# Fitting a nanobody to a diphthamide synthase domain

A tryptophan set in a helix stands out at this site on the target, a diphthamide synthase domain-containing protein from Bacillaceae. The binder is a 120-residue nanobody.

Target sequence: MNKRYALSWSGGKDCTMVLHLLKAQGVDVACLVTTVPIETGRTFGHDEKMDLIDAQSKSLGIPVHFIQCRYDHYTEDFIHDLKKLKDEFALDGIAYGDIYLDGHFEWGERTAEAAGIEAVFPLKGKQAESAAMLDRFIETGYKALIIRVRRDKMDPKFLGRKLDESFAEDAAKTDCCPMGENGEFHTFVYDGPLFSEPINIEPGEVIESEASFRLDISLSIPAR

Starting binder: DVQLVESGGGLVQPGGSLRLSCAASGDTFHIYLMGWYRQAPGKQRELVATINIDGETYYADSVKGRFTISRDNAKNTVYLQMNSLRPEDTAVYYCNAGDGSGGRLVLQYWGQGTLVTVSS

Backbone model:
């Protein structure tokens, strides 16, 4: 009997690596789950537009469910929708891309338990293993762009770079987690082995705040 | 770990003004969203205002045009300027901070609260 999983989907490298691993294990990833606060209409932490996530969903051939969530009832709204998805897709579990932050595991386990399904963390490991995890991701052949960096952790010159061996070498010279697990950087994946076609993105303005730099990316219409 | 310390609460007459402050300390680079919630006696806690790291703000309808949220990034401090105060604004005001890593709002932090009383 094949296990059927939802996958928490940020659009970045961590959730893409989870998808890659689950597919290799014969797990049926029935849907992607992305939270969008009612207040902003953009993804948490990554600040991605919904049409970018929808484009990933279409290219991967896996439906995405956007959880419209309230800031003050975020976990409750997540559990509510996860219960509906459990029934709709006959889910056995949900997968998360968290690597070593205990509070993230605890939250993921709590939400899955409340919905009556299991939680899995395919990337779970030690912080010291993060460089090897980045190398493994790069070797898979997925193409990702650096779209956000924390000002106190990474130079804004990293924005717009491809997540490749050159990035890994330069990131190793910083005090950042190579996988950005503490929010040091965020990525957007636009191509790779599981994508039926690349997602055409156009870099826009760099948006500066006291805490971070973000590259405002948008979906472009490719020539057919 | 993040600690939040509120200040600025007190007694004020209707139509008056107060400014609340919330200083964040600790490992604050995870914080994506900060805001203010309030809880009147016998009522559920409700959202008042939020500000994200890009400076985007959101207000409950009941406070729009009267309250302004702002951030001093150099001090890791968020402010709530409350003007034209009404008796129905009486509540304990709580500062909130949320971690947006991993594409989810995880590890919400709360302050102890500061009391605002609006009465003549």
């Amino acid at each position: 009997m094949n296990k059927r999983y939802a996958l928490s989907w940020s659009g970045g490298k961590d959730c893409t690596m989870v998808l890659h691993l689950l597919k290799a294990q014969g797990v049926d990833v029935a849907c992607l789950v992305t939270t969008v606060p009612i207040e902003t209409g953009r993804t948490f932490g990554h600040d991605e537009k919904m049409d970018l996530i929808d484009a990933q969903s279409k290219s991967l051939g896996i439906p995405v469910h956007f959880i419209q969530c309230r800031y003050d009832h975020y976990t409750e709204d997540f559990i509510h929708d996860l219960k509906k998805l459990k029934d709709e897709f006959a889910l056995d579990g949900i997968a998360y891309g968290d690597i070593y932050l205990d509070g993230h595991f605890e939250w993921g386990e709590r939400t899955a338990e409340a919905a009556g399904i299991e939680a899995v963390f395919p990337l779970k490991g030690k912080q010291a293993e993060s460089a090897a995890m980045l190398d493994r991701f790069i070797e898979t052949g997925y193409k990702a762009l650096i779209i956000r960096v924390r000002r106190d952790k990474m130079d804004p010159k990293f924005l717009g770079r491809k997540l490749d061996e050159s990035f890994a070498e330069d990131a190793a010279k910083t005090d950042c987690c190579p996988m950005g697990e503490n929010g040091e950087f965020h990525t957007f994946v636009y191509d790779g082995p599981l994508f039926s076609e690349p997602i055409n993105i156009e870099p826009g303005e760099v948006i500066e705040s006291e805490a971070s730099f973000r590259l405002d990316i948008s979906l472009s219409i490719p020539a057919r | 770990d993040v600690q939040l310390v509120e200040s600025g609460g007190g007694l004020v007459q209707p139509g008056g003004s107060l400014r609340l402050s919330c200083a964040a300390s600790g490992d604050t680079f995870h914080i994506y969203l900060m805001g203010w919630y309030r809880q009147a006696p016998g009522k559920q806690r409700e959202l008042v205002a939020t500000i994200n790291i890009d400076g985007e703000t959101y207000y409950a309808d009941s406070v729009k045009g009267r309250f302004t949220i702002s951030r001093d990034n150099a001090k890791n401090t968020v402010y709530l300027q409350m003007n034209s105060l009404r008796p129905e604004d009486t509540a304990v005001y709580y500062c909130n901070a949320g971690d947006g890593s991993g594409g989810r709002l995880v590890l919400q932090y709360w302050g102890q609260g500061t009391l605002v009383t609006v009465s003549s």

All structures and outcomes here are computed predictions, with no experimental check. Numbering is sequential along each chain and follows no antibody scheme. Residues belong to the binder unless marked as the target's.

## Design 1

Problem: Is predicted binding lower or higher with valine in place of Tyr58 and leucine in place of Val106?

Solution: Higher, so this becomes the current lead. In CDR3, the longer Leu106 still rests against target His104 and Trp107 and adds a backbone hydrogen bond to the tryptophan. In CDR2, Val58 keeps contact with target Glu39. Framework Arg45 gains a salt bridge to target Asp72. Either mutation could be responsible.

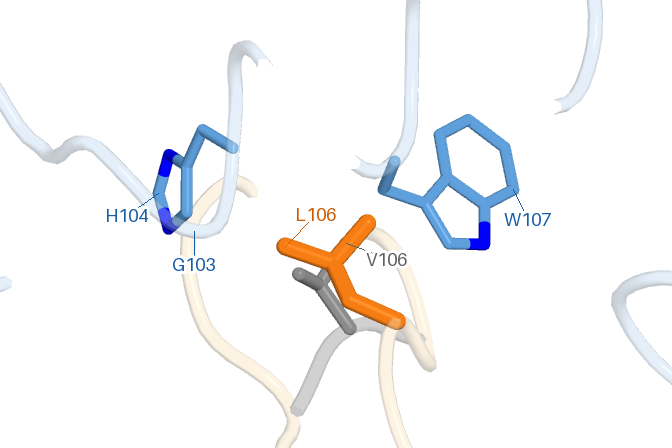
Leucine (orange) in place of Val106 (gray), with target Gly103, His104 and Trp107 (blue). Dashes in these pictures mark polar contacts in a single prediction; a bond that most other predictions lack is treated as absent in the text.

## Design 2

Problem: Would ordering glutamine in place of Glu56 and arginine in place of Val58 give a better binder?

Solution: No, a far worse one is predicted. CDR2's Arg58 pairs with target Glu39, but Gln56 gives up a salt bridge to target Arg42, and the binder shifts. Glu56 may be useful despite lying near the like charge of target Asp47.

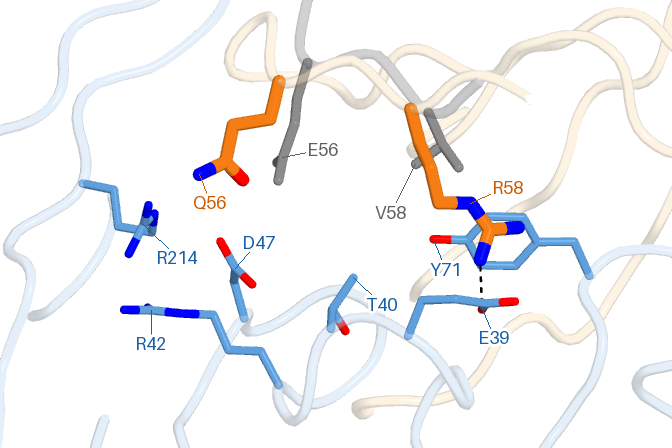
Arg58 and Gln56, with target Glu39, Arg42, Asp47 and Tyr71.

## Design 3

Problem: How do glutamate in place of Tyr32 and valine in place of Gly100 change binding?

Solution: They boost predicted binding, and both are carried forward. Position 32 in CDR1 trades contact with target Phe44 for salt bridges to target Arg148 and Arg150, while CDR3's Val100 has no lasting partner. Charge pairing may help, but its effect is not isolated.

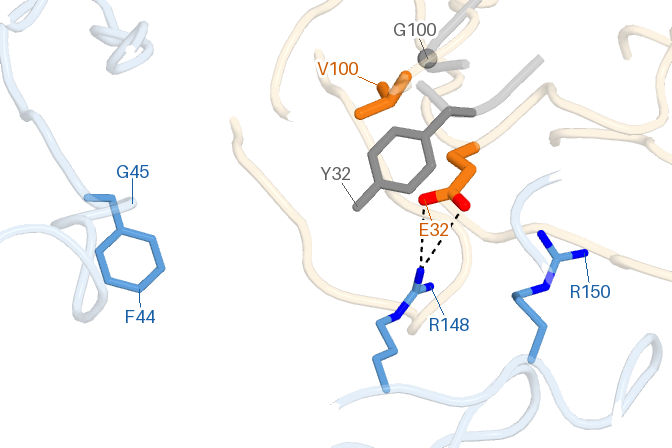
Glu32 and Val100, with target Phe44, Arg148 and Arg150.

## Design 4

Problem: Is modelled binding lower or higher with tyrosine in place of Leu33, leucine in place of Tyr59 and glycine in place of Ser101?

Solution: Lower. Local contacts explain little: position 33 still meets target Tyr71, 59 remains unengaged, and 101 only grazes the target. Elsewhere, Leu106 and Gln108 lose hydrogen bonds to target Trp107 and Tyr71, respectively, suggesting that CDR3 sits less well.

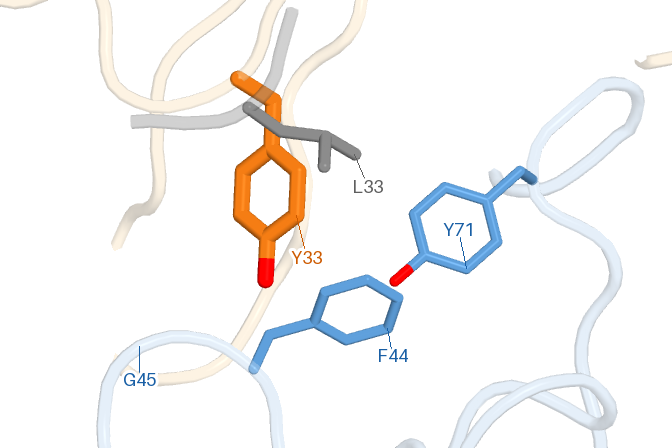
Tyrosine in place of Leu33, with target Phe44, Gly45 and Tyr71.

## Design 5

Problem: Would glycine in place of Glu32 and isoleucine in place of Leu107 give a better binder?

Solution: No, a roughly equivalent one is predicted, so the current lead stays. Ile107 touches target Gly103 as leucine does. Gly32 loses the salt bridges, which may be dispensable or offset by new backbone hydrogen bonds between Ile53 and target Ser209 and Ser212.

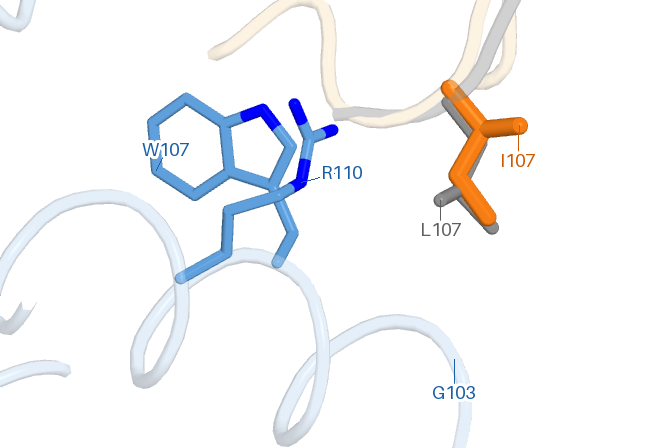
Isoleucine in place of Leu107, with target Gly103, Trp107 and Arg110.

## Design 6

Problem: What do asparagine in place of Gly102 and valine in place of Leu105 do to binding?

Solution: They erode predicted binding. In CDR3, Val105 retains contact with target Tyr71 and Tyr74 and adds target Phe44, while Asn102 only brushes the surface. The cost may lie elsewhere: Thr50 leaves target Tyr71, and Asp99 loses its hydrogen bond to target His104.

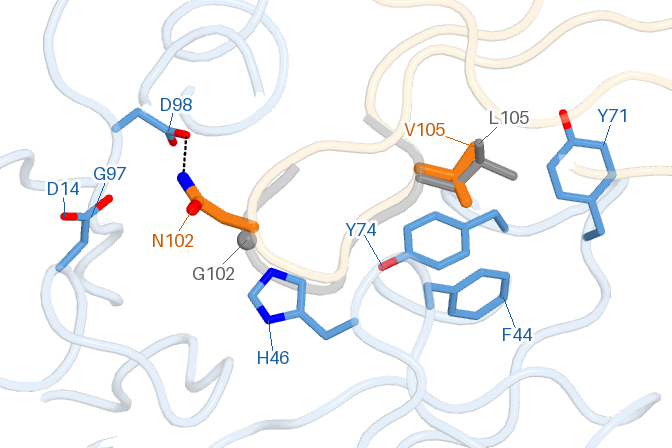
Val105 and Asn102, with target Phe44, Tyr71, Tyr74 and Asp98.

## Design 7

Problem: Is computed binding lower or higher with valine in place of Phe29, lysine in place of Ile31 and tyrosine in place of Glu32?

Solution: Higher, and all three join the current lead. None of these new CDR1 residues holds a steady contact, so the Glu32 salt bridges go, as do the Phe29 contacts with target Lys153 and Asn182. The benefit may be indirect, since CDR2's Asp54 gains hydrogen bonds to the backbone of target Glu210, Ala211 and Ser212.

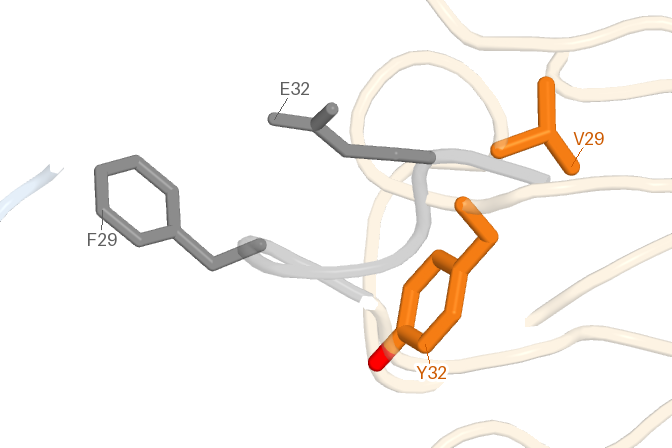
Val29 and Tyr32, with the old binder laid onto the new pose and no target residue near enough to draw.

## Design 8

Problem: Would ordering lysine in place of Gly102 and phenylalanine in place of Arg104 improve on the current lead?

Solution: No, the predicted binder is far worse. Arg104 lies against target Tyr74 and Trp107 and pairs with target Asp98. Phe104, which has no charge, instead meets target Ser8, Thr35 and Phe78. The binder moves, and new salt bridges from Lys102 to target Asp14 and Glu181 apparently cannot compensate.

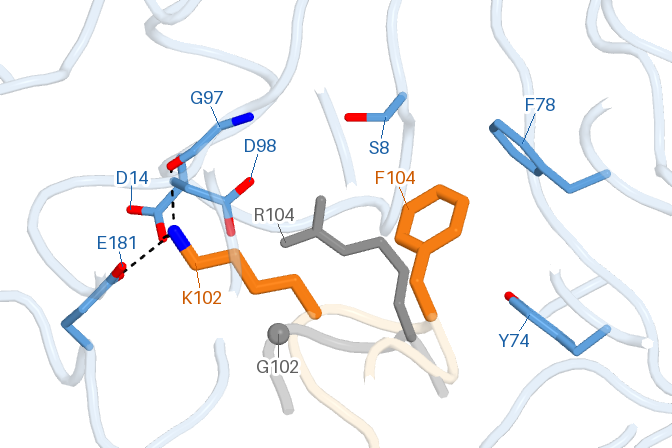
Phe104 and Lys102, with target Asp14, Tyr74, Phe78, Asp98 and Glu181.

## Design 9

Problem: How do aspartate in place of Ile53 and serine in place of Leu105 affect binding?

Solution: They sharply erode predicted binding, and the binder cannot be placed reliably. In the current lead, Ile53 touches target Ala211, and Leu105 nestles among target Phe44, Tyr71 and Tyr74. Polar replacements probably suit these largely nonpolar partners poorly.

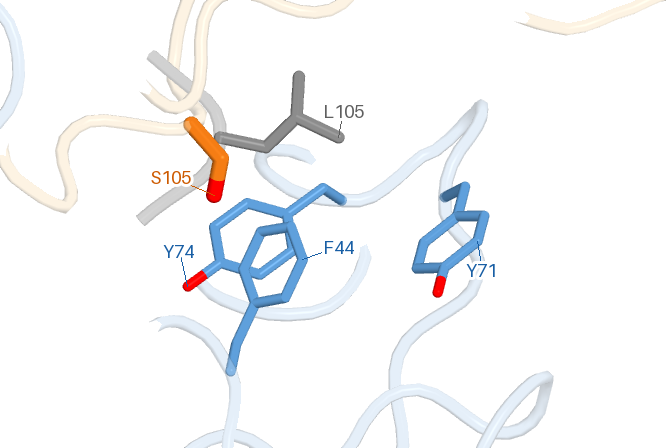
Serine in place of Leu105, laid onto the earlier pose, with target Phe44, Tyr71 and Tyr74.

## Design 10

Problem: Is predicted binding lower or higher with threonine in place of Gly103, proline in place of Leu105 and arginine in place of Leu107?

Solution: Much lower. Thr103 reaches target His46, but Pro105 loses leucine's contact with target Tyr71, and Arg107 finds no stable partner. Removing a glycine and adding a proline may also restrict the shape of CDR3.

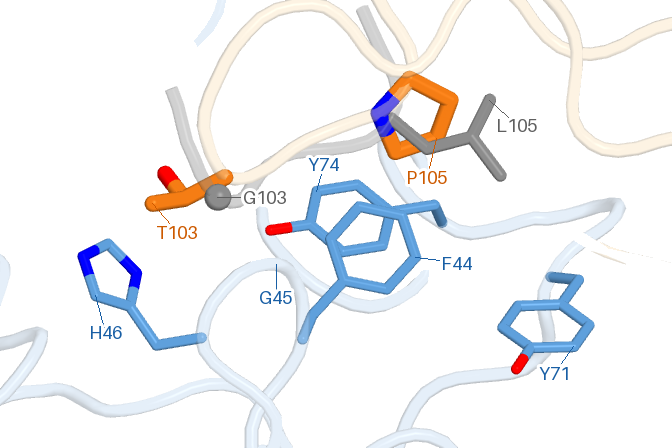
Pro105 and Thr103, with target Phe44, His46, Tyr71 and Tyr74.

## Design 11

Problem: Would arginine in place of Ser101 and methionine in place of Leu105 make a better binder?

Solution: No, a worse one is expected. Arg101 still hydrogen-bonds to target His104, now through backbone, and Met105 meets the same aromatic rings as leucine. The contacts leave the decline unexplained, though both new side chains are more flexible and may cost more to immobilize.

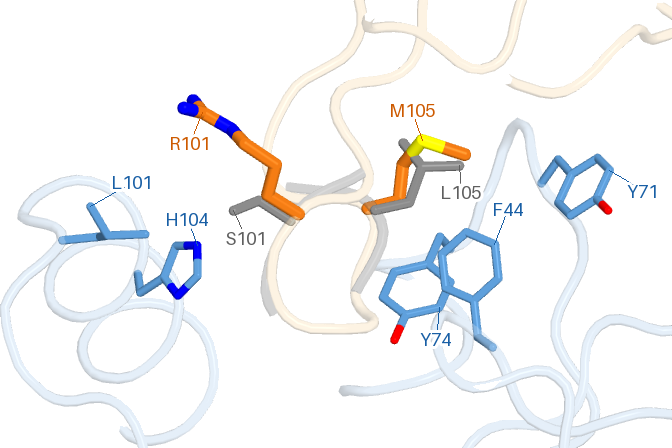
Met105 and Arg101, with target Phe44, Tyr71, Tyr74 and His104.

## Design 12

Problem: How does binding change with isoleucine in place of Val100 and valine in place of Leu106?

Solution: Modelled binding falls steeply. Ile100 keeps valine's contact with target Phe44. Val106 still touches target Trp107 but lacks leucine's backbone hydrogen bond to target Arg110. The binder repositions and Arg45 parts from target Asp72, suggesting that small changes in shape can have distant effects.

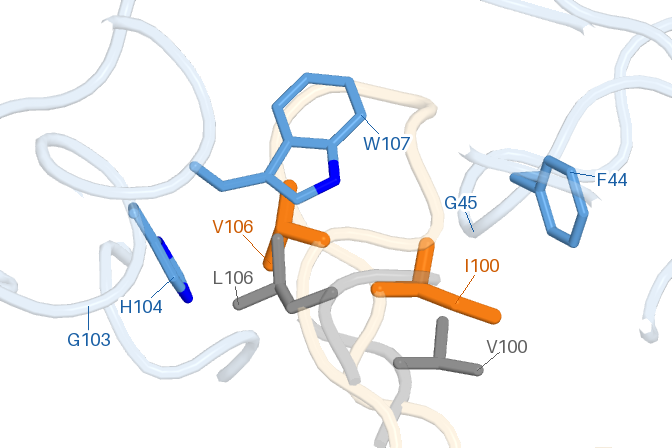
Val106 and Ile100, with target Phe44, His104 and Trp107.

## Design 13

Problem: Is predicted binding lower or higher with isoleucine in place of Leu106 and asparagine in place of Gln108?

Solution: Neither; it is essentially the same, and the current lead stays. Ile106 remains against target Trp107, and the shorter Asn108 still hydrogen-bonds to the backbone of target Tyr71. Hydrogen bonds to target Arg110 and Asp72 disappear at little apparent cost.

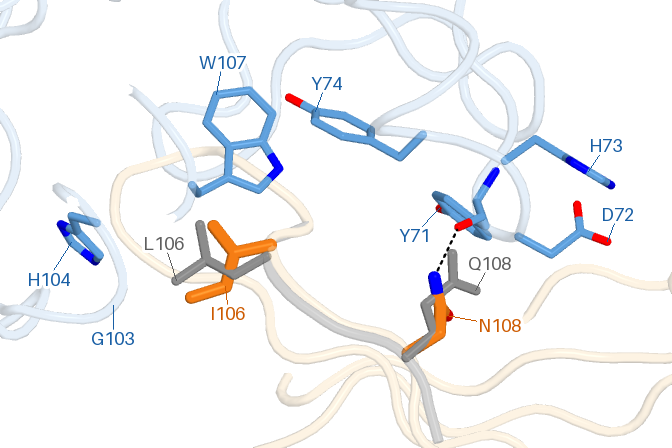
Ile106 and Asn108, with target Tyr71, Asp72 and Trp107.

## Design 14

Problem: Would ordering phenylalanine in place of Asp54 and glycine in place of Leu105 give a better binder?

Solution: No, the prediction is far worse and yields no trustworthy arrangement of the complex. Phenylalanine cannot reproduce Asp54's salt bridge to target Arg148 or its side-chain hydrogen bonds, and glycine offers the target's aromatic cluster no side chain. Either loss could account for the result.

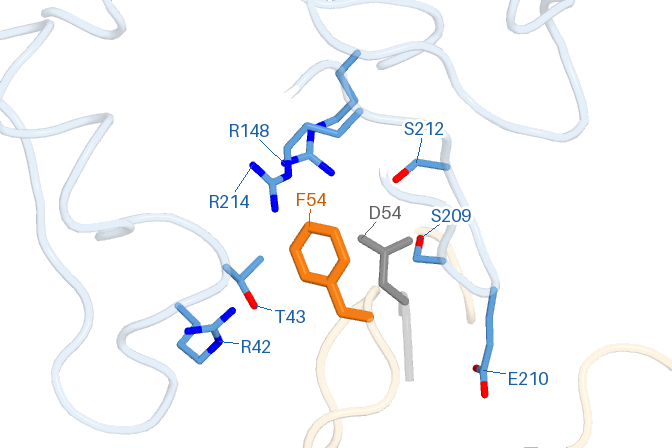
Phenylalanine in place of Asp54, with target Arg148, Ser209, Glu210 and Ser212.

## Design 15

Problem: What happens to binding with leucine in place of Gly102 and valine in place of Gly103?

Solution: Computed binding drops greatly. The glycines only skim the target, whereas Leu102 presses against target His104 and Glu181, and Val103 against target Ser10 and Phe44. Added contact does not explain a loss; the loop may need glycine's small size or backbone freedom.

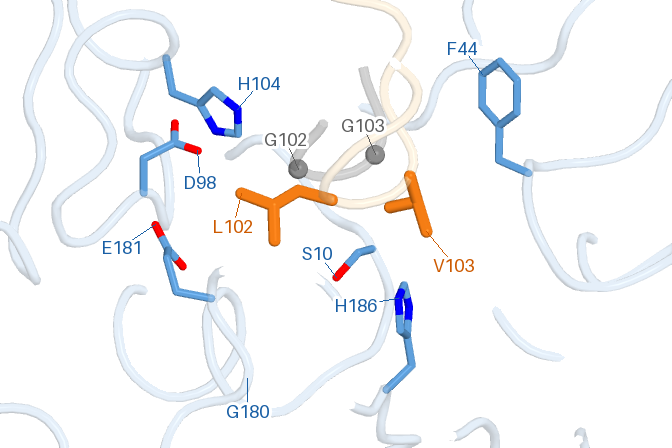
Val103 and Leu102, with target Ser10, Phe44, His104 and Glu181.

## Design 16

Problem: Is modelled binding lower or higher with proline in place of Gly103, glutamate in place of Arg104 and isoleucine in place of Leu106?

Solution: Far lower. Glu104 hydrogen-bonds to target Ser8, Thr35 and Tyr74 but forfeits the salt bridge to target Asp98, and Asp54 loses bonds to the target backbone. Pro103 makes only light contact, and Ile106 stays on target Trp107. Since Design 13 tolerates Ile106, charge reversal or proline's rigidity is the likelier cause.

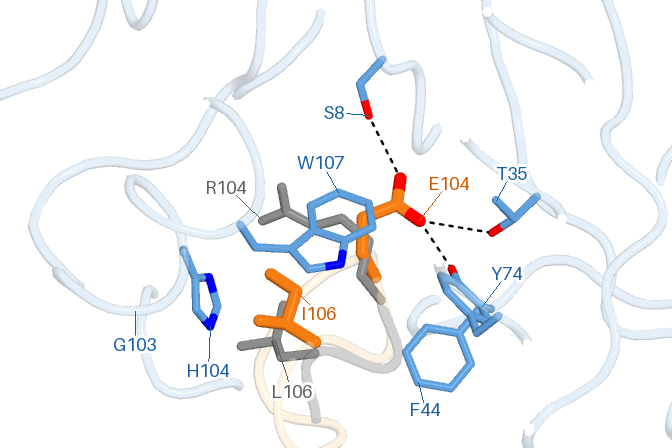
Glu104 and Ile106, with target Ser8, Thr35, Tyr74 and Trp107.

## What this target wants

Design 7 is the best overall, predicted to bind far better than the start. It carries Val29, Lys31, Val58, Val100 and Leu106, with position 32 restored to tyrosine.

Final binder: DVQLVESGGGLVQPGGSLRLSCAASGDTVHKYLMGWYRQAPGKQRELVATINIDGETVYADSVKGRFTISRDNAKNTVYLQMNSLRPEDTAVYYCNAGDVSGGRLLLQYWGQGTLVTVSS

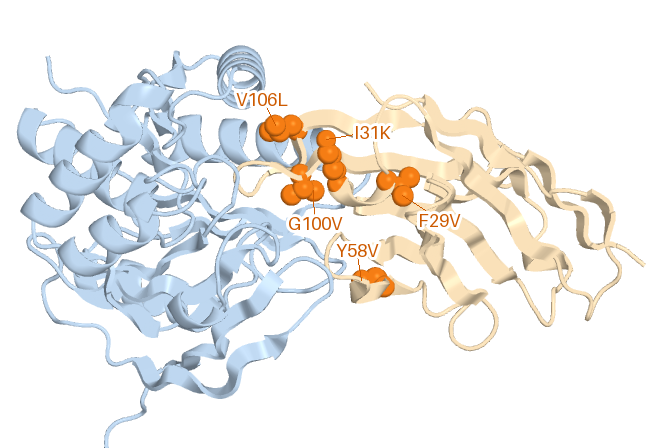
The final complex, with the target pale blue, the binder pale orange and side chains that differ from the start as orange spheres.

Because every design combines mutations, preferences at single positions are inferences. In CDR3, the predictions favor arginine at 104, which meets target Tyr74 and Trp107 while pairing with target Asp98. They favor leucine at 105 among target Phe44, Tyr71 and Tyr74, and leucine or isoleucine at 106 against target Trp107.

Outside that loop, they favor aspartate at 54, pairing with target Arg148 and hydrogen-bonding along target Glu210 to Ser212. Leu33 and Thr50 support the interface at target Tyr71, as does Arg45 at target Asp72, while salt bridges from position 32 appear optional.

The predictions argue against replacing Gly102 or Gly103, removing the positive charge at 104, exchanging Leu105 even for another hydrophobic residue, or combining Gln56 with Arg58. They favor keeping the glycines, Arg104 and Leu105 together over adding contacts at their expense.